The starting design was a 116-residue nanobody, modelled against an immunity 53 family protein from Alteromonadales, with all three CDRs and part of its framework lying on the target's strands and adjoining loops.

Target: MSNIVEIQEWFLSQCDEDWEHSYGIKIETLDNPGWRIEIDLSETLLENAVFEPVQLDYESDNNWLTCFVEDNKFKCACGPTMLDKGFELFLKWSKGI

Starting nanobody: QVQLQESGGGLVQAGGSLRLSCVASGRISSSDPMVWFRQAPGKERKFVAAILLTVTRYAESVKGRFTISRDNAKNTVHLQMNSLKPEDTAVYYCHSLDYDSAKKYWGKGTQVTVSS

Co-folded model of the target and the binder:
């Protein structure tokens, strides 16, 4: 199963006609270039879970990633080729809880 | 706007130690990764070590010899380099990513030369 399908399933699992009106997932491009993923964790099973921060591959303009949890959000910024890796890191963390 | 300034480079004999410092002027958060890279003459810039929050990561060639640390009160990152080898000779660059803007910043570099 692809990571994008699993992200969709995780999002749907949070939707209870209330959560999705206040919270959600934001995915946007960055002009350096790259991607940002921010996933709200408030009122989810991940709200108080510990995420070990990840930084990868700063040797390349295309293949870099930084992920951490702050302010009840999973936060990831990454290079243009690393969006799927960002999803993978979130999904692995969510399943290990 | 962030400016990064490295210091602590120099000439040292093999087996010796040096401590590099990188001071940031401007806003730096512990959630902004701080990274050391190095570049030998005629070679590509290579990753050495990184710190994000409290988690550290090292290139295999420096594991056990180099230690990265951060002093948030002083906006400073250090690279303690022990058991230095001639192969560690390079210009060492400090690098940061400001998460909020996704902008990358580089210092000017500090020369490390390890003689046999």
């Amino acid at each position: 199963m692809s990571n994008i399908v699993e992200i969709q399933e995780w999002f749907l699992s949070q939707c209870d006609e209330d959560w999705e009106h206040s919270y959600g997932i934001k995915i946007e491009t960055l002009d350096n270039p790259g991607w940002r993923i921010e996933i709200d964790l408030s009122e989810t099973l991940l709200e108080n879970a510990v995420f070990e921060p990840v930084q990868l591959d700063y040797e390349s303009d295309n293949n870099w990633l930084t992920c951490f949890v702050e302010d009840n959000k999973f936060k990831c910024a990454c290079g243009p080729t690393m969006l799927d890796k960002g999803f993978e890191l979130f999904l692995k963390w969510s399943k290990g809880i | 706007q962030v400016q990064l300034q490295e210091s602590g480079g120099g000439l040292v004999q093999a087996g010796g130690s040096l401590r590099l410092s990188c001071v940031a002027s401007g806003r730096i958060s512990s959630s902004d990764p701080m990274v050391w890279f190095r570049q030998a003459p005629g070679k590509e810039r290579k990753f050495v070590a990184a710190i994000l929050l409290t988690v550290t990561r090292y290139a295999e060639s420096v594991k056990g010899r180099f230690t990265i640390s951060r002093d948030n009160a002083k906006n400073t990152v250090h690279l303690q380099m022990n058991s230095l080898k001639p192969e560690d000779t390079a210009v060492y660059y400090c690098h940061s990513l400001d998460y909020d803007s996704a902008k990358k910043y580089w210092g000017k570099g500090t020369q490390v030369t390890v003689s046999s």

Numbering is sequential along each chain, with no antibody scheme applied. In CDR3, Tyr99 lay across the target's strands, while the residues after it reached the target's Leu30, Asn32 and Trp64. CDR2 covered the target's Pro53 and Gln55, CDR1 met its Tyr58, Phe68 and Glu70, and the framework touched its Glu59. All structures and binding effects here were computed, and none has been tested experimentally.

The first design combined p.Val55Gly and p.Tyr99Trp. Val55 had rested on the target's Pro53, and Tyr99 on its Arg36, Phe68, Lys75, Cys76 and Ala77, with a hydrogen bond to its Glu38. The complex was predicted to form far less readily. No reliable pose emerged, so I could only suspect the lost valine packing or the bulkier ring.

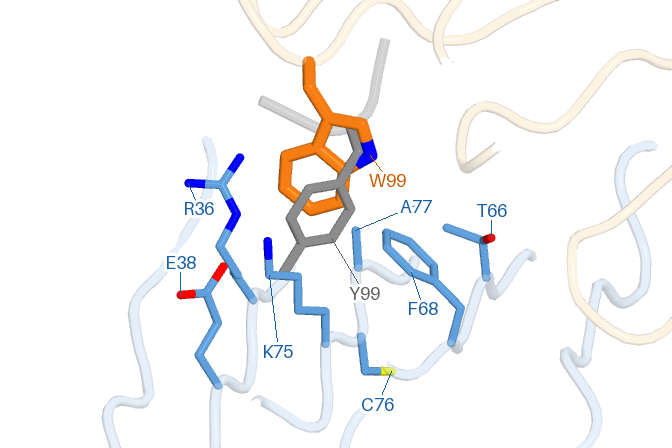
p.Tyr99Trp laid onto the earlier pose, with the old side chain gray, the new one orange and target residues, including Glu38 and Phe68, blue. Each close-up shows one of several predicted models, with close polar atoms joined by dashes; only those that persist from model to model count as bonds in the text.

Next came p.Val55Ser, p.Ser101Thr and p.Ala102Gly. Val55 sat on the target's Pro53, Ser101 grazed its Arg36, and Ala102 touched its Leu30 and bonded through the backbone to its Asn32. Predicted recognition improved, making this the current lead. Ser55 kept the proline contact and hydrogen-bonded to the target's Glu52, while Thr101 paired backbone to backbone with its Asn32. Glycine kept alanine's bond and may have let the loop settle, though the mutations share the credit.

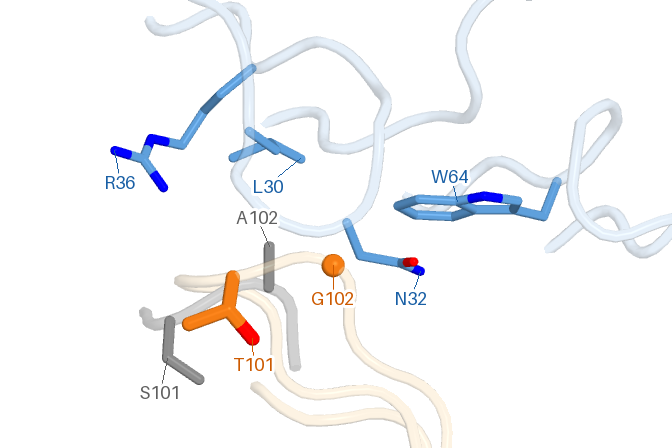
p.Ala102Gly and p.Ser101Thr beside the target's Leu30, Asn32 and Arg36.

On that background, p.Tyr99Trp, p.Gly102Phe and p.Lys104Arg replaced residues touching the target's strands, Asn32 and Trp64, respectively. The modelled hold was looser. Arg104 gained salt bridges to the target's Asp57 and Asp61, and Phe102 added packing, but the bond to the target's Glu38 vanished, as did backbone bonds from the binder's Asp100 and Thr101. The larger side chains probably displaced the loop.

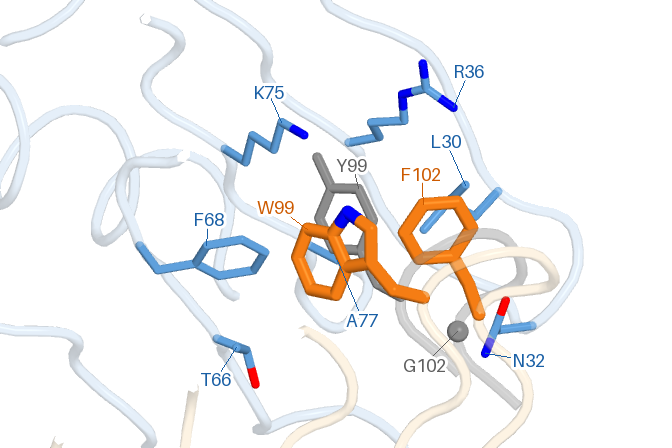
p.Tyr99Trp and p.Gly102Phe among the target's Leu30, Asn32, Arg36 and Phe68.

With p.Ala50Val and p.Gly102Lys, the old alanine had just brushed the target's Gln55, and the glycine had bonded to its Asn32. In brief, the prediction was much worse. No dependable pose was found. Lysine near the target's Arg36 could be repelled, but the valine could also have been responsible.

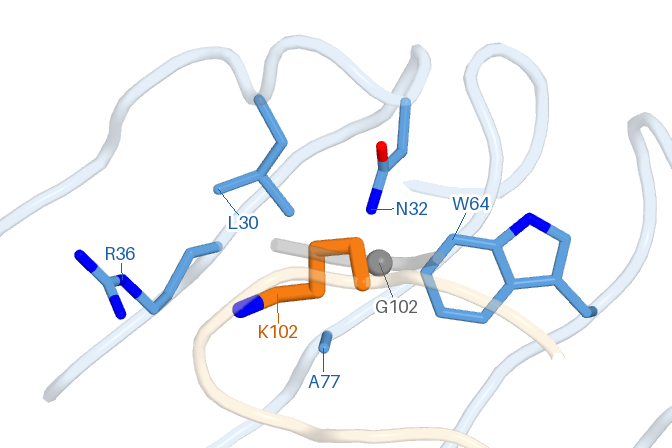
p.Gly102Lys near the target's Leu30, Asn32 and Arg36.

The pair p.Tyr99Gln and p.Gly102Met altered the ring on the target's strands and the glycine beside its Asn32. The complex was expected to assemble much less readily, and the model settled on no convincing arrangement. Glutamine can hydrogen-bond, but presumably could not replace a broad aromatic face.

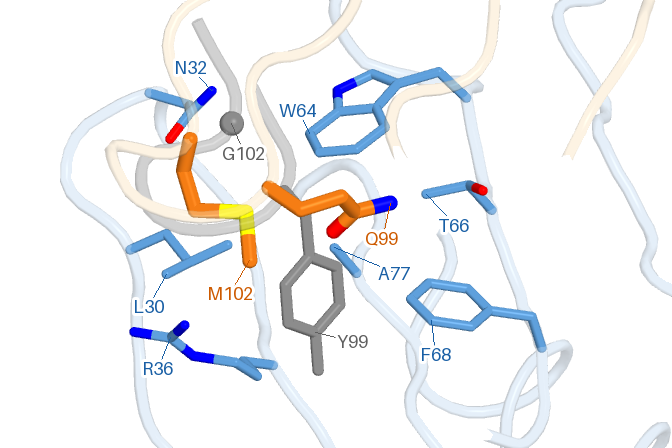
p.Tyr99Gln and p.Gly102Met with the target's Asn32, Arg36 and Phe68.

Then p.Ser30Pro accompanied p.Tyr99Trp. Ser30 had only skimmed the target's Glu70, whereas Tyr99 was bonded to its Glu38. Computed recognition deteriorated sharply. Pro30 made no lasting contact, and Trp99 packed against the target's Glu38 without bonding to it. The backbone pairing of the binder's Thr101 also went, suggesting that CDR3 had shifted, although proline may separately have strained CDR1.

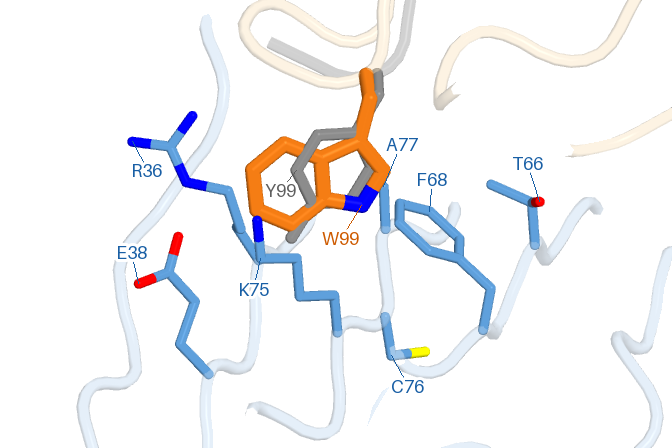
p.Tyr99Trp against the target's Arg36, Glu38 and Phe68.

Another design carried p.Arg57Tyr, p.Tyr99Phe and p.Asp100Glu. Arg57 had hardly reached the target's Gln55, Tyr99 bonded to its Glu38, and the Asp100 backbone to its Arg36. The predicted grip was far looser. Tyr57 engaged the target's Pro53, and Phe99 preserved the ring's packing but lacked the hydroxyl for the target's Glu38. Glu100 brought a like charge close to that same glutamate, plausibly compounding the loss.

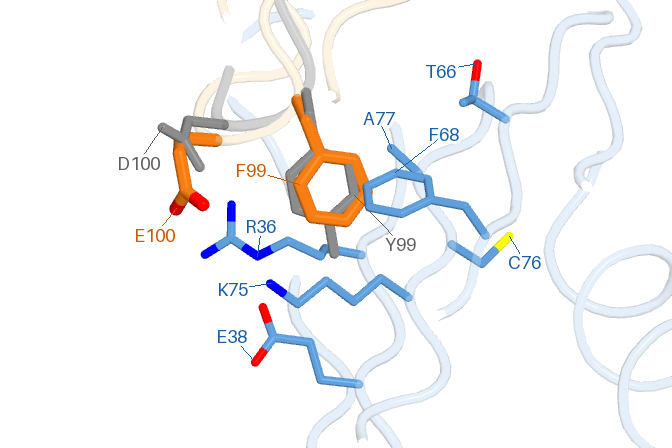
p.Tyr99Phe and p.Asp100Glu near the target's Arg36, Glu38 and Phe68.

In CDR1, p.Ser31Phe and p.Pro33His replaced a serine lying on the target's Phe68 and a proline on its Gln55 and Thr66. I would sum up the computed result as far worse. Phe31 touched the target's Phe68 and Glu70, and His33 traded its Thr66 for its Tyr58. These contacts did not explain the drop; perhaps the loop needed small residues or proline's rigidity.

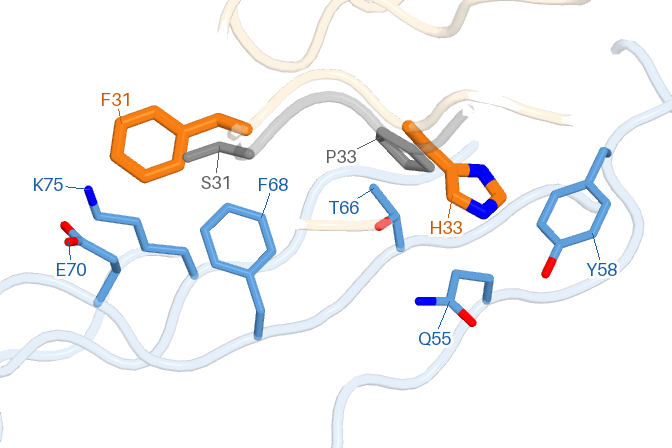
p.Pro33His and p.Ser31Phe facing the target's Tyr58, Thr66, Phe68 and Glu70.

The mutations p.Tyr99Arg and p.Gly102Lys changed the residues on the target's strands and at its Asn32. Complex formation was predicted to be much less favorable, with no trustworthy pose. Besides removing the ring, they would put positive charge near the target's Arg36 and Lys75, a likely mismatch.

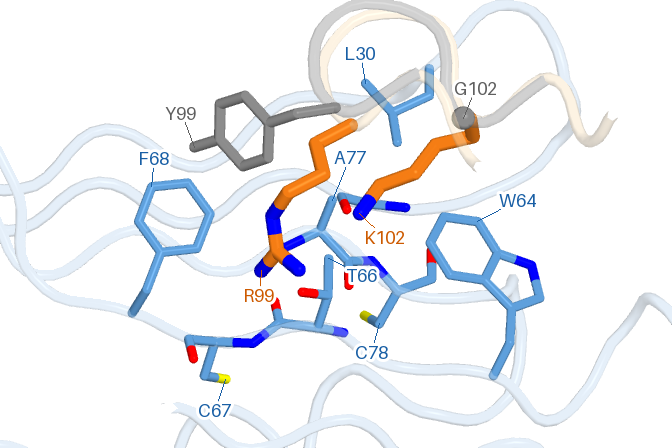
p.Tyr99Arg and p.Gly102Lys laid onto the earlier pose, near the target's Leu30, Trp64, Phe68 and Ala77.

Together, p.Ser31Arg, p.Pro33Asn and p.Tyr99Glu replaced residues packing around the target's Phe68 and Thr66. Modelled recognition declined steeply, and the binder found no secure placement. Glutamate would have lacked the ring and approached the target's Glu38, but the CDR1 mutations could have mattered as much.

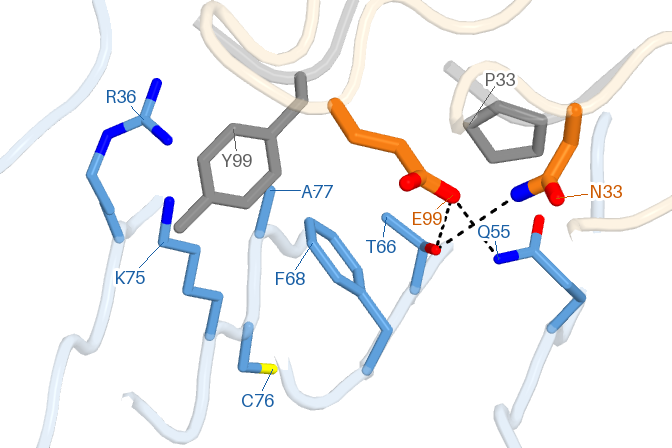
p.Tyr99Glu and p.Pro33Asn beside the target's Arg36, Gln55, Thr66 and Phe68.

Further along CDR3 came p.Lys103Tyr and p.Lys104Met. Lys103 had scarcely met the target's Asn32, and Lys104 lay on its Trp64. The predicted hold was tighter, and this became the current lead. Tyr103 packed on the target's Asp31 and Asn32 and hydrogen-bonded to the aspartate, while Met104 spanned its Tyr58 and Trp64. A flexible, nonpolar side chain seemed well suited to those aromatic rings.

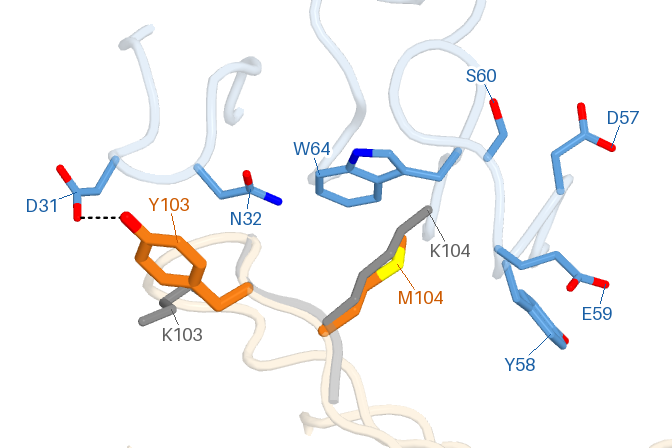
p.Lys104Met and p.Lys103Tyr with the target's Asp31, Asn32, Tyr58 and Trp64.

The reversions p.Gly102Ala and p.Tyr103Lys changed the glycine bonded to the target's Asn32 and the tyrosine on its Asp31. In a word, the prediction was worse. Ala102 regained the target's Leu30, but Lys103 had no stable partner. Since Met104 remained, methionine alone apparently could not sustain the lead's advantage.

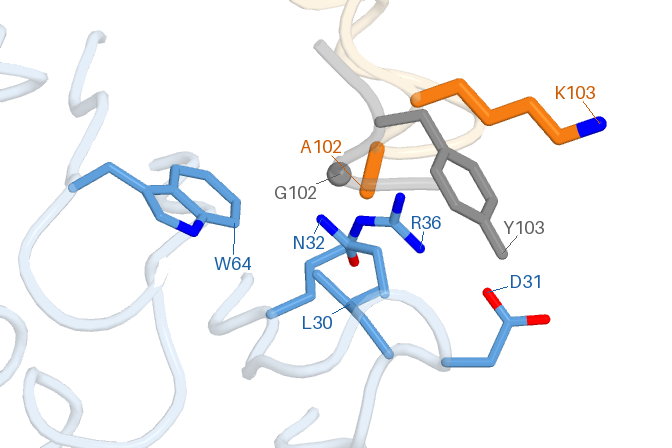
p.Gly102Ala and p.Tyr103Lys by the target's Leu30, Asp31 and Asn32.

Next, p.Leu52Phe joined p.Tyr103Leu. Leu52 had bridged the target's Pro53, Gln55 and Phe68, and Tyr103 had covered its Asp31 and Asn32. The modelled complex formed far less readily. Both Phe52 and the binder's neighboring Leu53 lost the target's Phe68, while Leu103 retained only its Asn32. Hydrophobicity was seemingly not enough without the right shape.

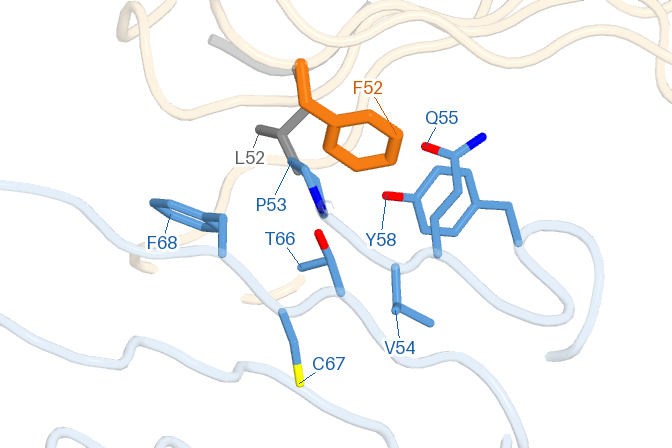
p.Leu52Phe near the target's Pro53, Gln55 and Phe68.

The combination p.Leu52Ile, p.Gly102Asp and p.Tyr103Gln altered that same bridging leucine and the residues at the target's Asp31 and Asn32. Recognition was predicted to fall off markedly. Ile52 lost the target's Gln55, and Gln103 made no consistent contact. Asp102 formed a salt bridge to the target's Arg36, but the binder's Asp100 lost its backbone bond there, so the new charge pair probably came at a cost.

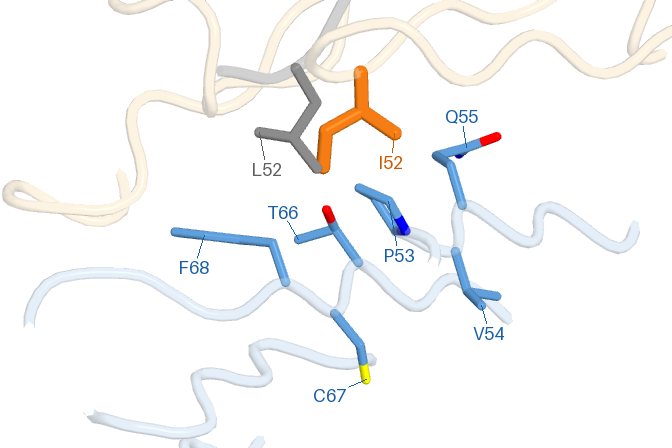
p.Leu52Ile beside the target's Pro53, Gln55 and Phe68.

With p.Thr101Asp, p.Gly102Ala and p.Tyr103Lys, the whole stretch along the target's Asp31 and Asn32 changed. The computed hold loosened. Asp101 lost the backbone pairing and Lys103 merely grazed the target's Asn32. Alanine's renewed contact with the target's Leu30 again seemed insufficient compensation.

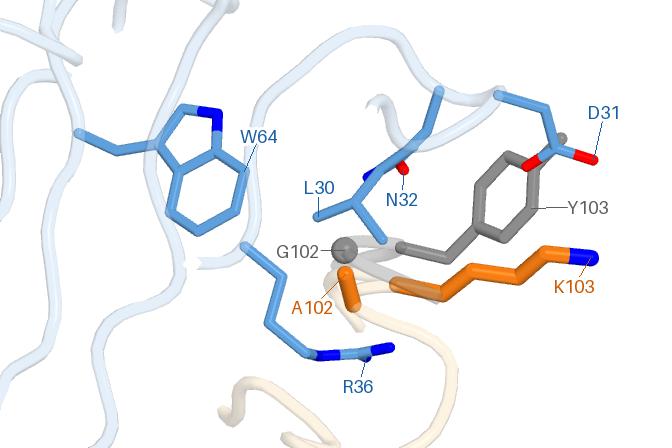
p.Gly102Ala and p.Tyr103Lys alongside the target's Leu30, Asp31, Asn32 and Arg36.

Then came p.Arg57Lys and p.His95Leu. In the current lead, Arg57 hydrogen-bonded to the target's Gln55 and Tyr58, and His95 packed on that tyrosine. My word for the prediction would be better, and both mutations were carried forward. Lys57 bonded to the backbone of the target's Gln55, while Leu95 had no persistent target contact. The binder's Pro33 now reached the target's Tyr58, hinting at repacking, but the contacts did not clearly explain the gain.

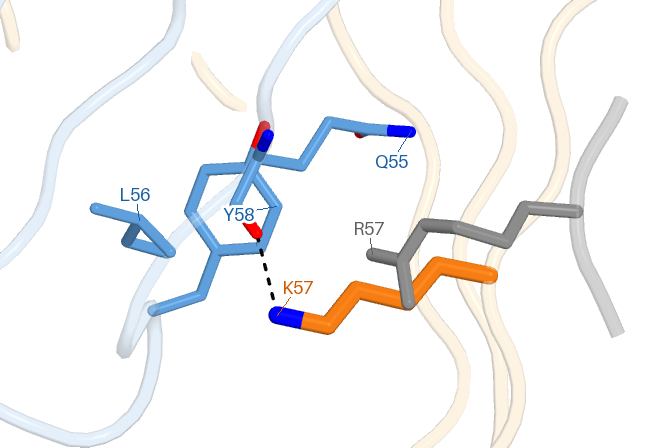
p.Arg57Lys with the target's Gln55, Leu56 and Tyr58.

The mutations p.Leu52Pro and p.Tyr99Ser replaced residues that both packed on the target's Phe68. The complex was expected to form much less readily, and no credible pose resulted. Serine's hydroxyl was probably too short-reaching for the target's Glu38, and proline may have distorted CDR2.

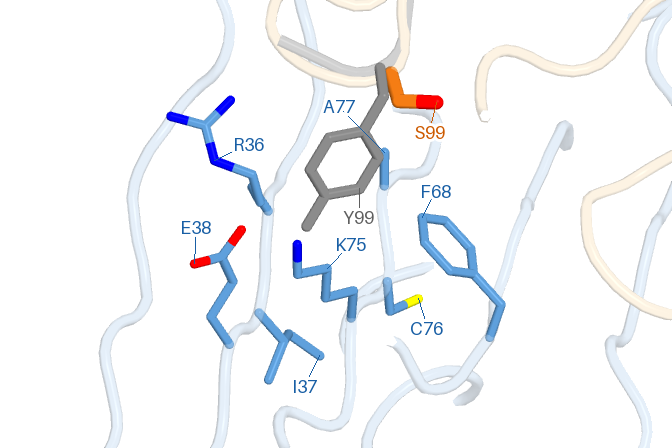
p.Tyr99Ser laid onto the earlier pose, facing the target's Arg36, Glu38 and Phe68.

In the design with p.Lys57Thr, p.Asp100Glu and p.Thr101Tyr, the old residues had bonded to the target's Gln55, Arg36 and Asp31–Asn32 backbone, respectively. Predicted recognition deteriorated. Thr57 barely reached the target's Gln55, while Glu100 kept its backbone bond. Tyr101 packed on the target's Asp31 but paired only with its Asn32. The lost hydrogen bonds were the likeliest cause.

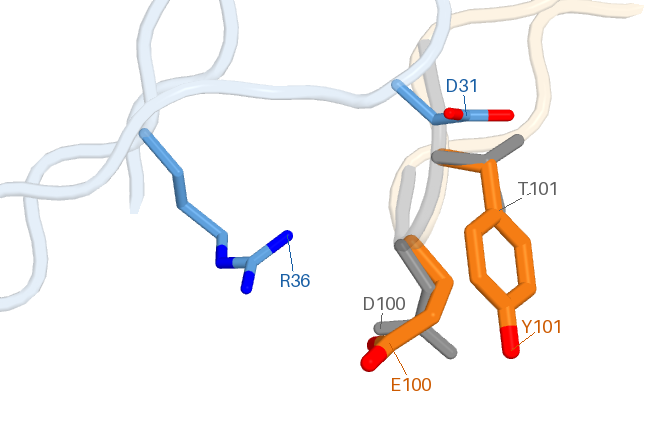
p.Thr101Tyr and p.Asp100Glu near the target's Asp31 and Arg36.

The best design overall therefore carried p.Val55Ser, p.Arg57Lys, p.His95Leu, p.Ser101Thr, p.Ala102Gly, p.Lys103Tyr and p.Lys104Met. It was predicted to be far better than the start, with a confidently modelled interface.

Final nanobody: QVQLQESGGGLVQAGGSLRLSCVASGRISSSDPMVWFRQAPGKERKFVAAILLTSTKYAESVKGRFTISRDNAKNTVHLQMNSLKPEDTAVYYCLSLDYDTGYMYWGKGTQVTVSS

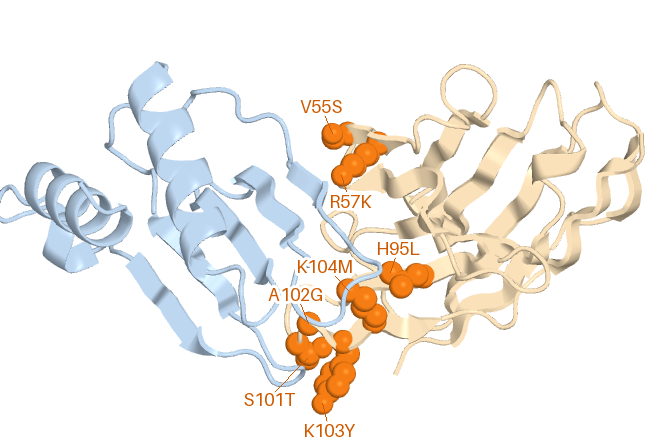
The final complex, with the target pale blue, the binder pale orange and side chains differing from the start as orange spheres.

The predictions favored an interface centered on the binder's Tyr99, with its ring on the target's strands and its hydroxyl at the target's Glu38. Every design replacing it fared worse, though always alongside other mutations. Beyond it, they favored Asp100, Thr101 and Gly102 presenting their backbone to the target's Arg36, Asp31 and Asn32, then a hydrogen-bonding aromatic at binder position 103 and a flexible nonpolar residue at 104, against the target's Tyr58 and Trp64.

Elsewhere, the models preferred the binder's compact Ser31 and Pro33, its Leu52 and Leu53 on the target's Phe68, a small polar residue at 55 for the target's Glu52, and a long hydrogen-bond donor at 57 for its Gln55. Leu95 came with that lysine, and its own role remained uncertain. The predictions argued against bulk or charge at binder position 102, enlarging the CDR1 contact residues, reshaping Leu52, and gaining salt bridges at the expense of CDR3's backbone hydrogen bonds.